# Fitting a helical minibinder to an HxlR-type helix-turn-helix protein

A surface rich in arginine poses a mixed chemical problem. Each arginine ends in a positive charge that can pair with a carboxylate, but it also offers a hydrocarbon stem and a flat face for packing. A binder must meet these groups well enough to repay the cost of displacing their water. The target here, an HTH hxlR-type domain-containing protein from Actinomycetes, presented such a surface to an 89-residue minibinder.

Target sequence: MRERIEEMADFCDVEVALAVLGGKWKLLIVKYLDTGPHRFGELKRAMPGITQRMLTRQLRELSDDGLVLRTAYAEAPPRTEYRLTPAGESLKSLICDFDRWGAWYRGHLRSLASEETPEPESAPAPPATSDRPRTAG

Starting binder sequence: SSSRLSPAELAEMAIEQAMDLIESSSGSKEDILDDFADELMDALRANARRSLGGGGGALSREEEDNVYDLASSIIFTVYDKIDELEANQ

Co-folded model of the target and the binder:
Amino acid sequence: MRERIEEMADFCDVEVALAVLGGKWKLLIVKYLDTGPHRFGELKRAMPGITQRMLTRQLRELSDDGLVLRTAYAEAPPRTEYRLTPAGESLKSLICDFDRWGAWYRGHLRSLASEETPEPESAPAPPATSDRPRTAG
Amino acid sequence: SSSRLSPAELAEMAIEQAMDLIESSSGSKEDILDDFADELMDALRANARRSLGGGGGALSREEEDNVYDLASSIIFTVYDKIDELEANQ
Repeated sequence: MRERIEEMADFCDVEVALAVLGGKWKLLIVKYLDTGPHRFGELKRAMPGITQRMLTRQLRELSDDGLVLRTAYAEAPPRTEYRLTPAGESLKSLICDFDRWGAWYRGHLRSLASEETPEPESAPAPPATSDRPRTAG
Repeated sequence: SSSRLSPAELAEMAIEQAMDLIESSSGSKEDILDDFADELMDALRANARRSLGGGGGALSREEEDNVYDLASSIIFTVYDKIDELEANQ
């Protein structure tokens, strides 16, 4: 916890960002909270594949790092909401940039898969004796 | 015929159980809590389903959200108690 701050004392700025925001889920949580306060179950439904244990851990870490505010309302049972702090709201442009790069990269991967899918000039067919011209030279 | 525990009573029992596990084990507190959280969710869902009576069906969205909120409250309280215990060491 406080040792985490001391642990980062010698990090470059990118390393600080990775230590705080790294992993599969933290930026997604910030993305969903950018639209407004959420209950735990709303976040879990938005991220199929996250477990209750993992979401709890991620929210605790984001809260400990001052990016998320947890509010518990005095009800029976208690109702809890999560929202971004001002520091957490500063991540909005980073989330947008991640979305843009991710969309570009998905397209890039499809382009690479098309280039790696052989056309008729692919590796030699088993015992083919055809004499038709080839494009490789 | 069985009386249901209030959410506050469930939370107190769960917090005490978690702290007993942590204090009686030499393992990682995070690992103990991760396993506890899974079992807690299973128990809270089962308790909520019993409250449905003759239906025995799936929890409503609000009931599911109440279960998640209660579990989250319990786990956060356990983290606070661990921090207090370690600060006194």

All structures and binding effects described here were computed, not measured.

The binder initially used its second and third helices. Its acidic side chains paired with target R39, R45, R53 and R60, while binder Y68 and F76 lay against patches around target F40 and L59, respectively. Each mutant was made from, and compared with, the working design, meaning the best one up to that point. Mutations always refer to the binder.

## D34G+S72Q

D34G+S72Q gave a predicted gain and became the working design. In helix 2, glycine gave up most of the aspartate's packing against target R53. In helix 3, S72 had rested on target F40 and hydrogen-bonded to target Y82. The longer glutamine kept the F40 contact but directed its hydrogen bond to target T56, against which it also packed. Greater reach may have helped, although the contributions of the two mutations could not be separated.

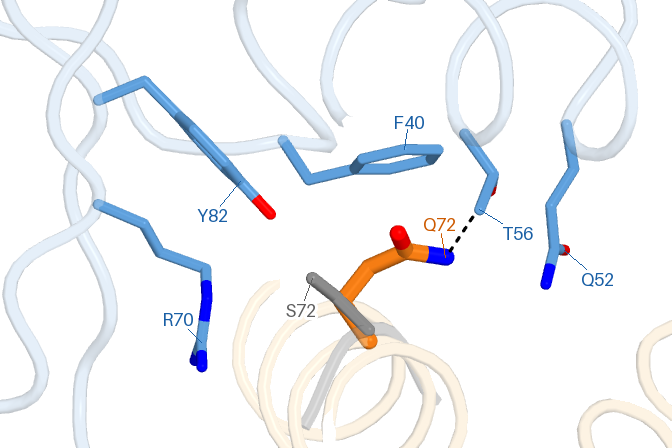
S72Q is shown with target F40, Q52, T56, R70 and Y82, with the old side chain gray, the new one orange and target residues blue. In every panel, a dashed line is a polar contact in that particular model; the description keeps to bonds found in a majority of the models.

## D35N+D83I

The calculation was indifferent to D35N+D83I, and the pair was not kept. Binder D35 lost its salt bridge to target R53, and D83 its bridge to target R60. These peripheral pairs may have been dispensable because binder D38 and D80 served the same arginines. Removing D83 also ended its unfavorable proximity to target D64.

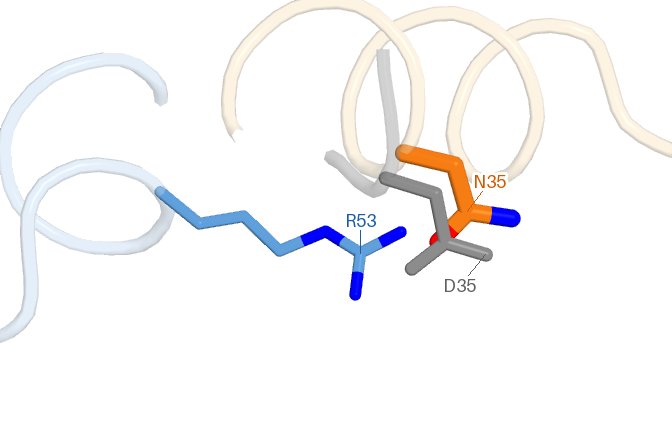
D35N is shown beside target R53.

## D65S

D65S produced a predicted loss. The helix 3 aspartate had formed a salt bridge with target R45, whereas serine offered only a hydrogen bond. The charge pair apparently mattered more than any repulsion from nearby target E42.

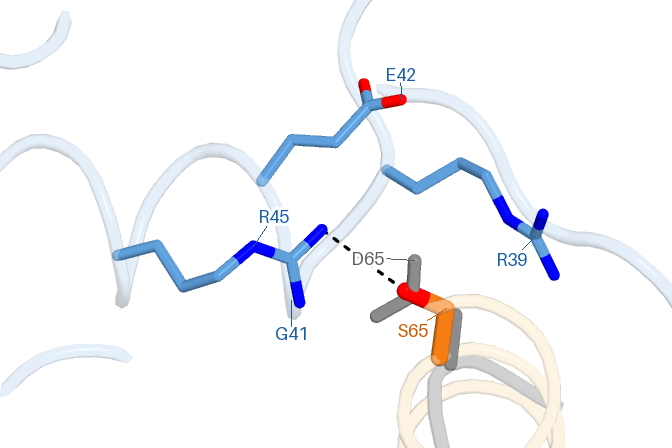
D65S is shown with target R39, G41, E42 and R45.

## R61E+Y68D

R61E+Y68D left predicted binding about level and was set aside. Early in helix 3, glutamate turned a like-charge encounter with target R45 into a salt bridge. D68 paired with target K44 but, lacking the tyrosine ring, no longer packed on target G41 or K44. Better charge matching thus brought no net benefit.

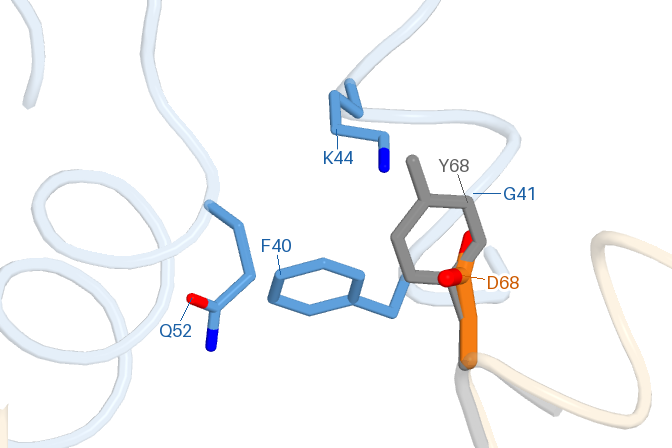
Y68D is shown with target F40, G41, K44 and Q52.

## R61E+S73Q

Nor did R61E+S73Q shift the prediction. E61 again paired with target R45. Binder S73 had only grazed target R70, while glutamine reached target A72 and hydrogen-bonded to target T80. Meanwhile, binder Q72 lost its packing on target T56, so contacts were partly redistributed.

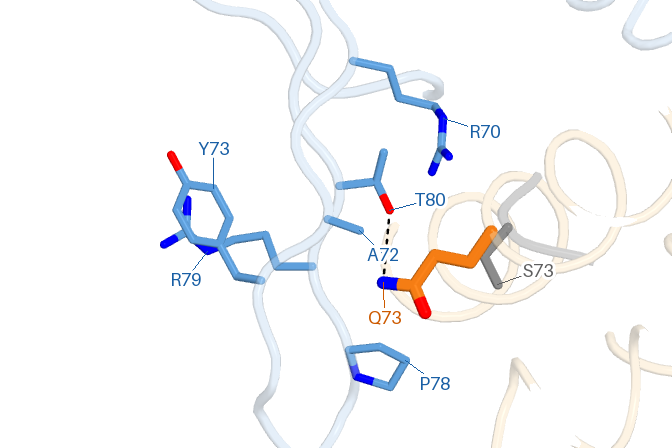
S73Q is shown with target R70, A72, Y73, P78, R79 and T80.

## E30K+E62Y

With E30K+E62Y, the modelled interface held steady. Lysine still packed on target R57 but lost the glutamate's salt bridge. Tyrosine abandoned the bridge to target R39 and scarcely reached target P77. Both acids lay early in their helices, where exposure to water may have made their charge pairs worth little.

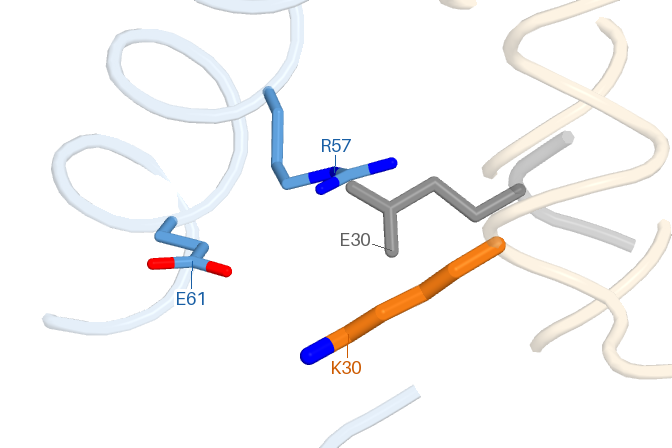
E30K is shown with target R57 and E61.

## G34T

G34T was disfavored by the calculation. Threonine packed against target R53 and R57, where glycine had made almost no contact. The added contacts did not explain the loss, though a side chain branched close to the backbone may have fitted awkwardly between the helices.

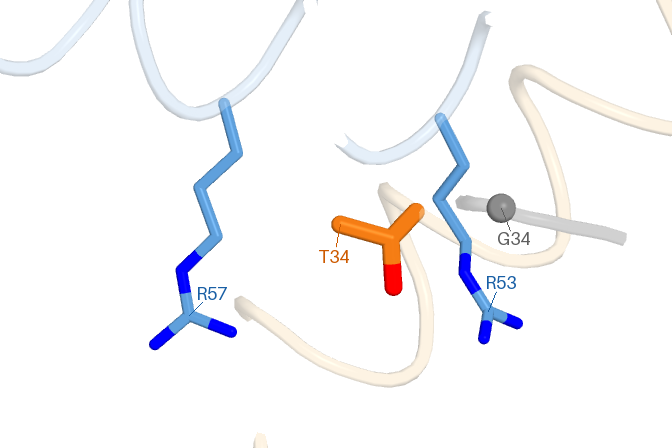
G34T is shown with target R53 and R57.

## P7I+D69Y

The modelled interface deteriorated sharply with P7I+D69Y. Position 7, in helix 1, had no lasting target contact in either form. D69, in helix 3, had paired with target R39 and hydrogen-bonded to the backbone of target T80. Tyrosine packed along target P78, R79 and T80 but made neither polar interaction, and binder N66 lost its hold on target R39 and P77. Disruption of this network was the likeliest cause, although D69Y was not tested alone.

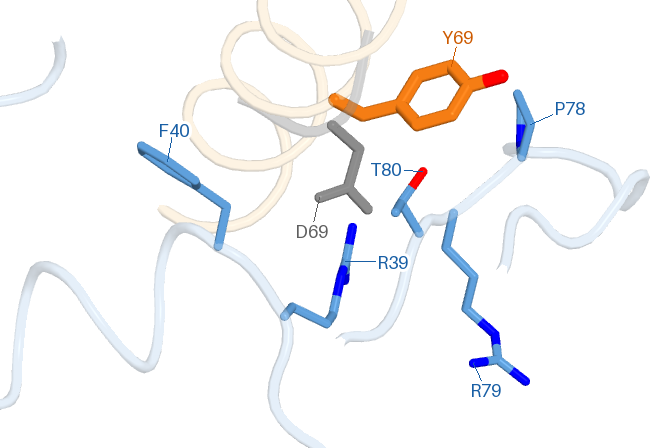
D69Y is shown with target R39, F40, P78, R79 and T80.

## Y68F

Y68F was neutral in the calculation. Phenylalanine covered target F40, G41 and K44 just as tyrosine had, suggesting that the hydroxyl contributed little.

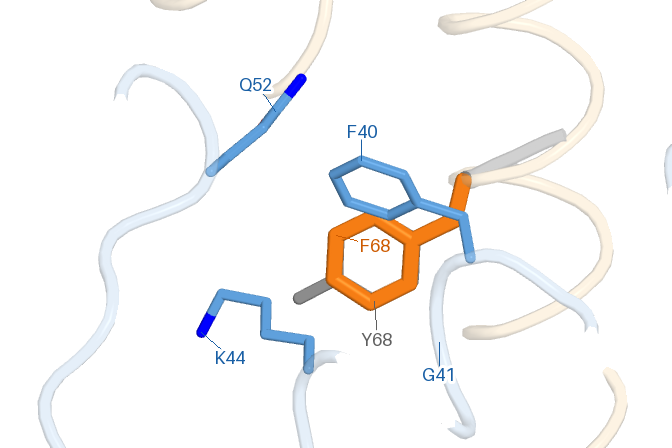
Y68F is shown with target F40, G41, K44 and Q52.

## D31E+G34A

Neither a predicted gain nor a loss followed D31E+G34A. Both acids at position 31 only brushed target R53, while alanine added packing against it. A methyl group therefore seemed tolerable at position 34, where the larger threonine had been disfavored.

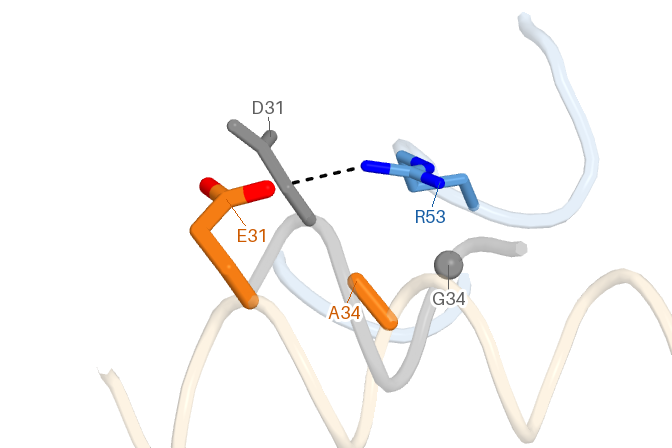
G34A and D31E are shown beside target R53.

## D35Y+D65E

D35Y+D65E was a poorer predicted binder. Tyrosine lost the salt bridge to target R53 and found no replacement. E65 retained the bridge to target R45, packed on target R39 and G41, and hydrogen-bonded to the G41 backbone, yet remained near target E42. Since the position 35 bridge had seemed expendable earlier, the contacts did not settle which mutation was responsible.

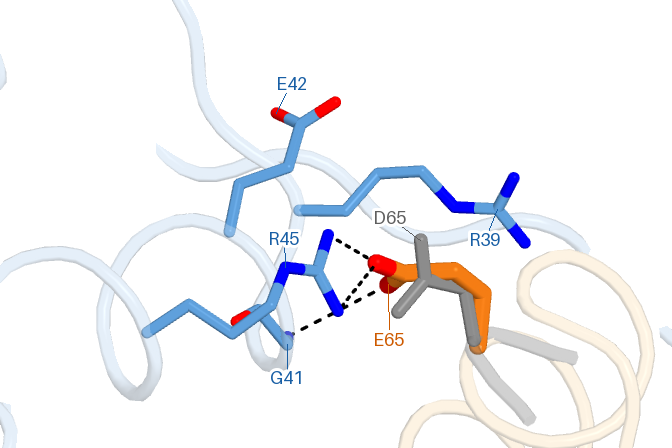
D65E is shown with target R39, G41, E42 and R45.

## F76L

F76L made no appreciable difference to predicted binding. The smaller leucine, in helix 3, still packed on target R60 and R70 but no longer reached target L59. An aromatic ring was apparently not essential for holding the existing level.

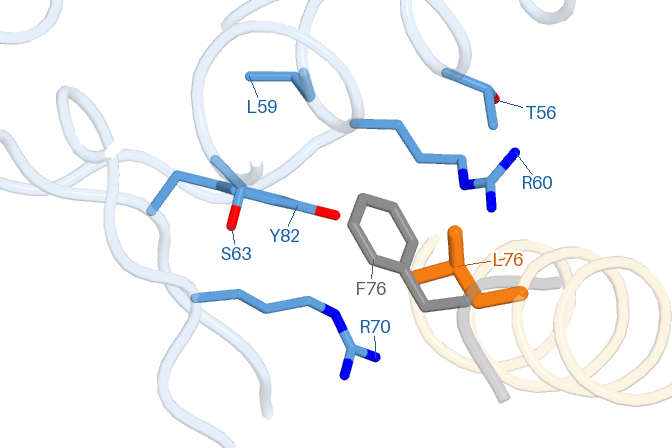
F76L is shown with target T56, L59, R60, S63, R70 and Y82.

## F76W

F76W was predicted to boost binding and was carried forward. Tryptophan kept the phenylalanine's contacts with target L59, R60 and R70 and extended to target S63 and Y82. The broad indole probably filled this patch more completely than either smaller residue, and such rings are well suited to lying against arginine. As a single mutation, it could be credited directly.

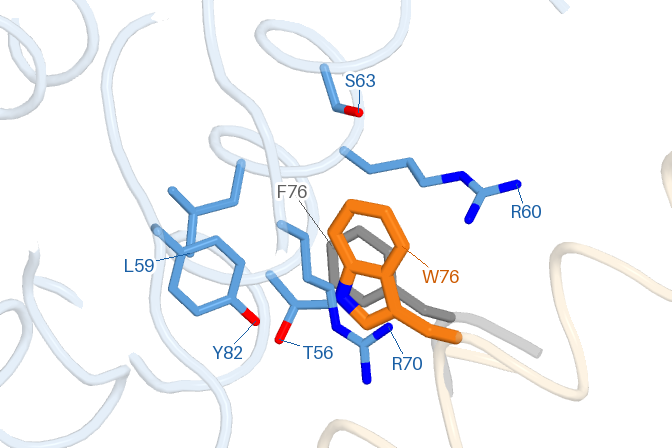
F76W is shown with target T56, L59, R60, S63, R70 and Y82.

## A37Q+A71L

The modelled interface improved with A37Q+A71L, and both mutations joined the working design. In helix 2, A37 had offered only a backbone hydrogen bond to target Q52. Glutamine kept it, packed on target Q52 and T56, and hydrogen-bonded to T56. In helix 3, leucine reached target Q52, which alanine had not, and binder D38 gained a hydrogen bond to the same residue. Together the larger side chains seemed to close space around it.

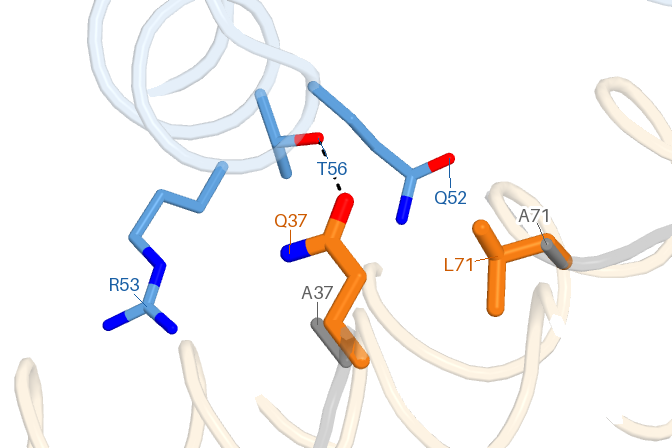
A37Q and A71L are shown with target Q52, R53 and T56.

## R61N+Q72P

R61N+Q72P was predicted to diminish binding. Asparagine removed the like charge beside target R45 while still packing there. Proline rested on target F40 and Y82 but lost the glutamine's hydrogen bonds to target T56 and Y82. Proline also lacks the backbone NH needed within a helix, making it the likelier culprit, especially as position 61 had tolerated replacement before.

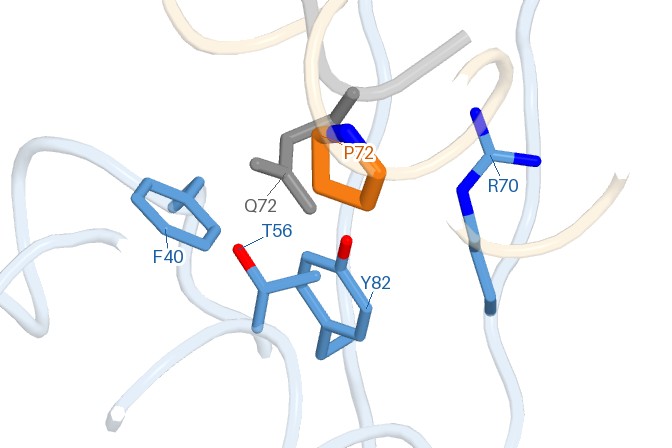
Q72P is shown with target F40, T56, R70 and Y82.

## Y79F

Predicted binding was essentially unchanged by Y79F. The ring, late in helix 3, stayed on target R60 and also met target T56. Here too, the hydroxyl appeared unnecessary.

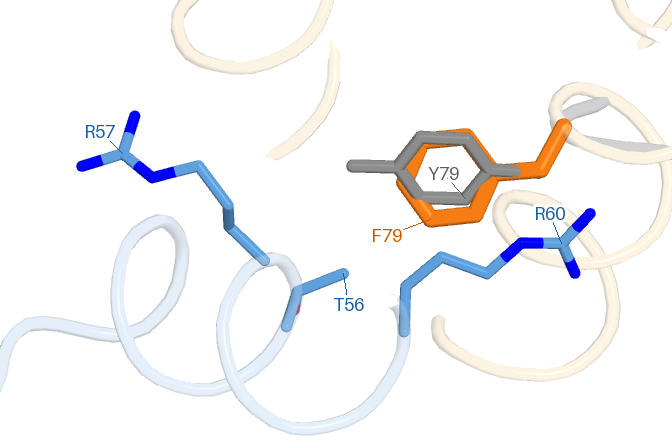
Y79F is shown with target T56, R57 and R60.

## Q37G+Y79F

Q37G+Y79F came out about even with the working design in the calculation. F79 behaved as before, while glycine surrendered the hydrogen bonds and packing at target Q52 and T56. A new salt bridge from binder D31 to target R53 may have compensated. Alternatively, L71 may have supplied much of the earlier predicted gain.

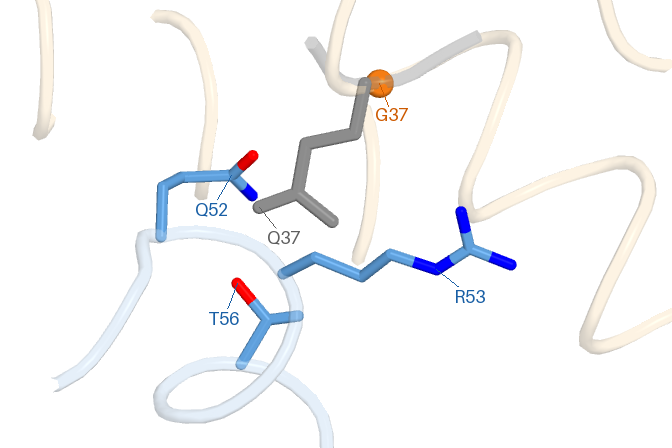
Q37G is shown with target Q52, R53 and T56.

## M41Y

M41Y had no clear predicted effect. Tyrosine replaced the helix 2 methionine against target Q52, but binder L71 lost its contact there. The extra bulk seemed only to exchange one packing arrangement for another.

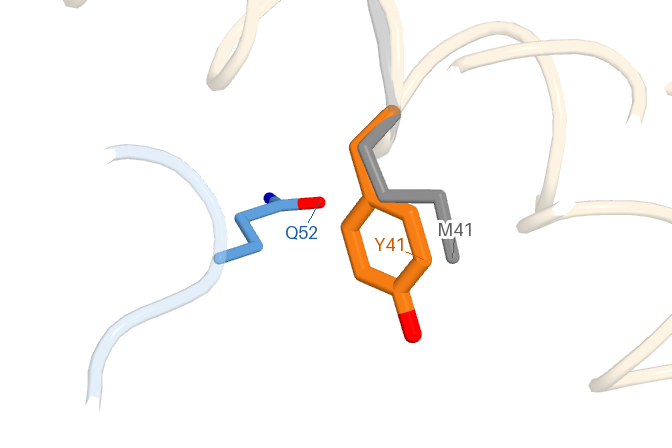
M41Y is shown beside target Q52.

## The resulting design

The best design carried D34G+A37Q+A71L+S72Q+F76W. It was a much better predicted binder than the starting sequence, and its interface was modelled with confidence.

Final binder sequence: SSSRLSPAELAEMAIEQAMDLIESSSGSKEDILGDFQDELMDALRANARRSLGGGGGALSREEEDNVYDLLQSIIWTVYDKIDELEANQ

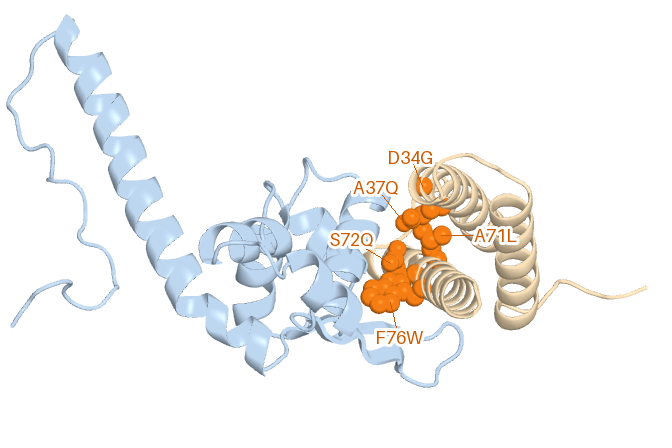
The final complex is shown with the target pale blue, the binder pale orange and side chains that differ from the start as orange spheres.

## What the target wants

The predictions favored a combination of selected charge pairs and close packing, mostly along binder helix 3. Aspartate was preferred at position 65, facing target R45, and probably at 69, between target R39 and the T80 backbone. Tryptophan best suited position 76, among target L59, R60, S63, R70 and Y82. Glutamine at 72, reaching target T56, and leucine at 71, against target Q52, were each favored as part of a pair. Glutamine at 37 accompanied a predicted gain but appeared replaceable. Position 34 did best when small, and either tyrosine or phenylalanine served at 68 and 79.

The calculations argued against serine at 65 and threonine at 34 and, from paired mutations, against tyrosine at 69 and proline at 72. Charges at positions 30, 61, 62 and 83 seemed to matter little, so adding salt bridges at the rim offered less predicted benefit than preserving the central ones and filling the space beside the target's helix from Q52 to S63.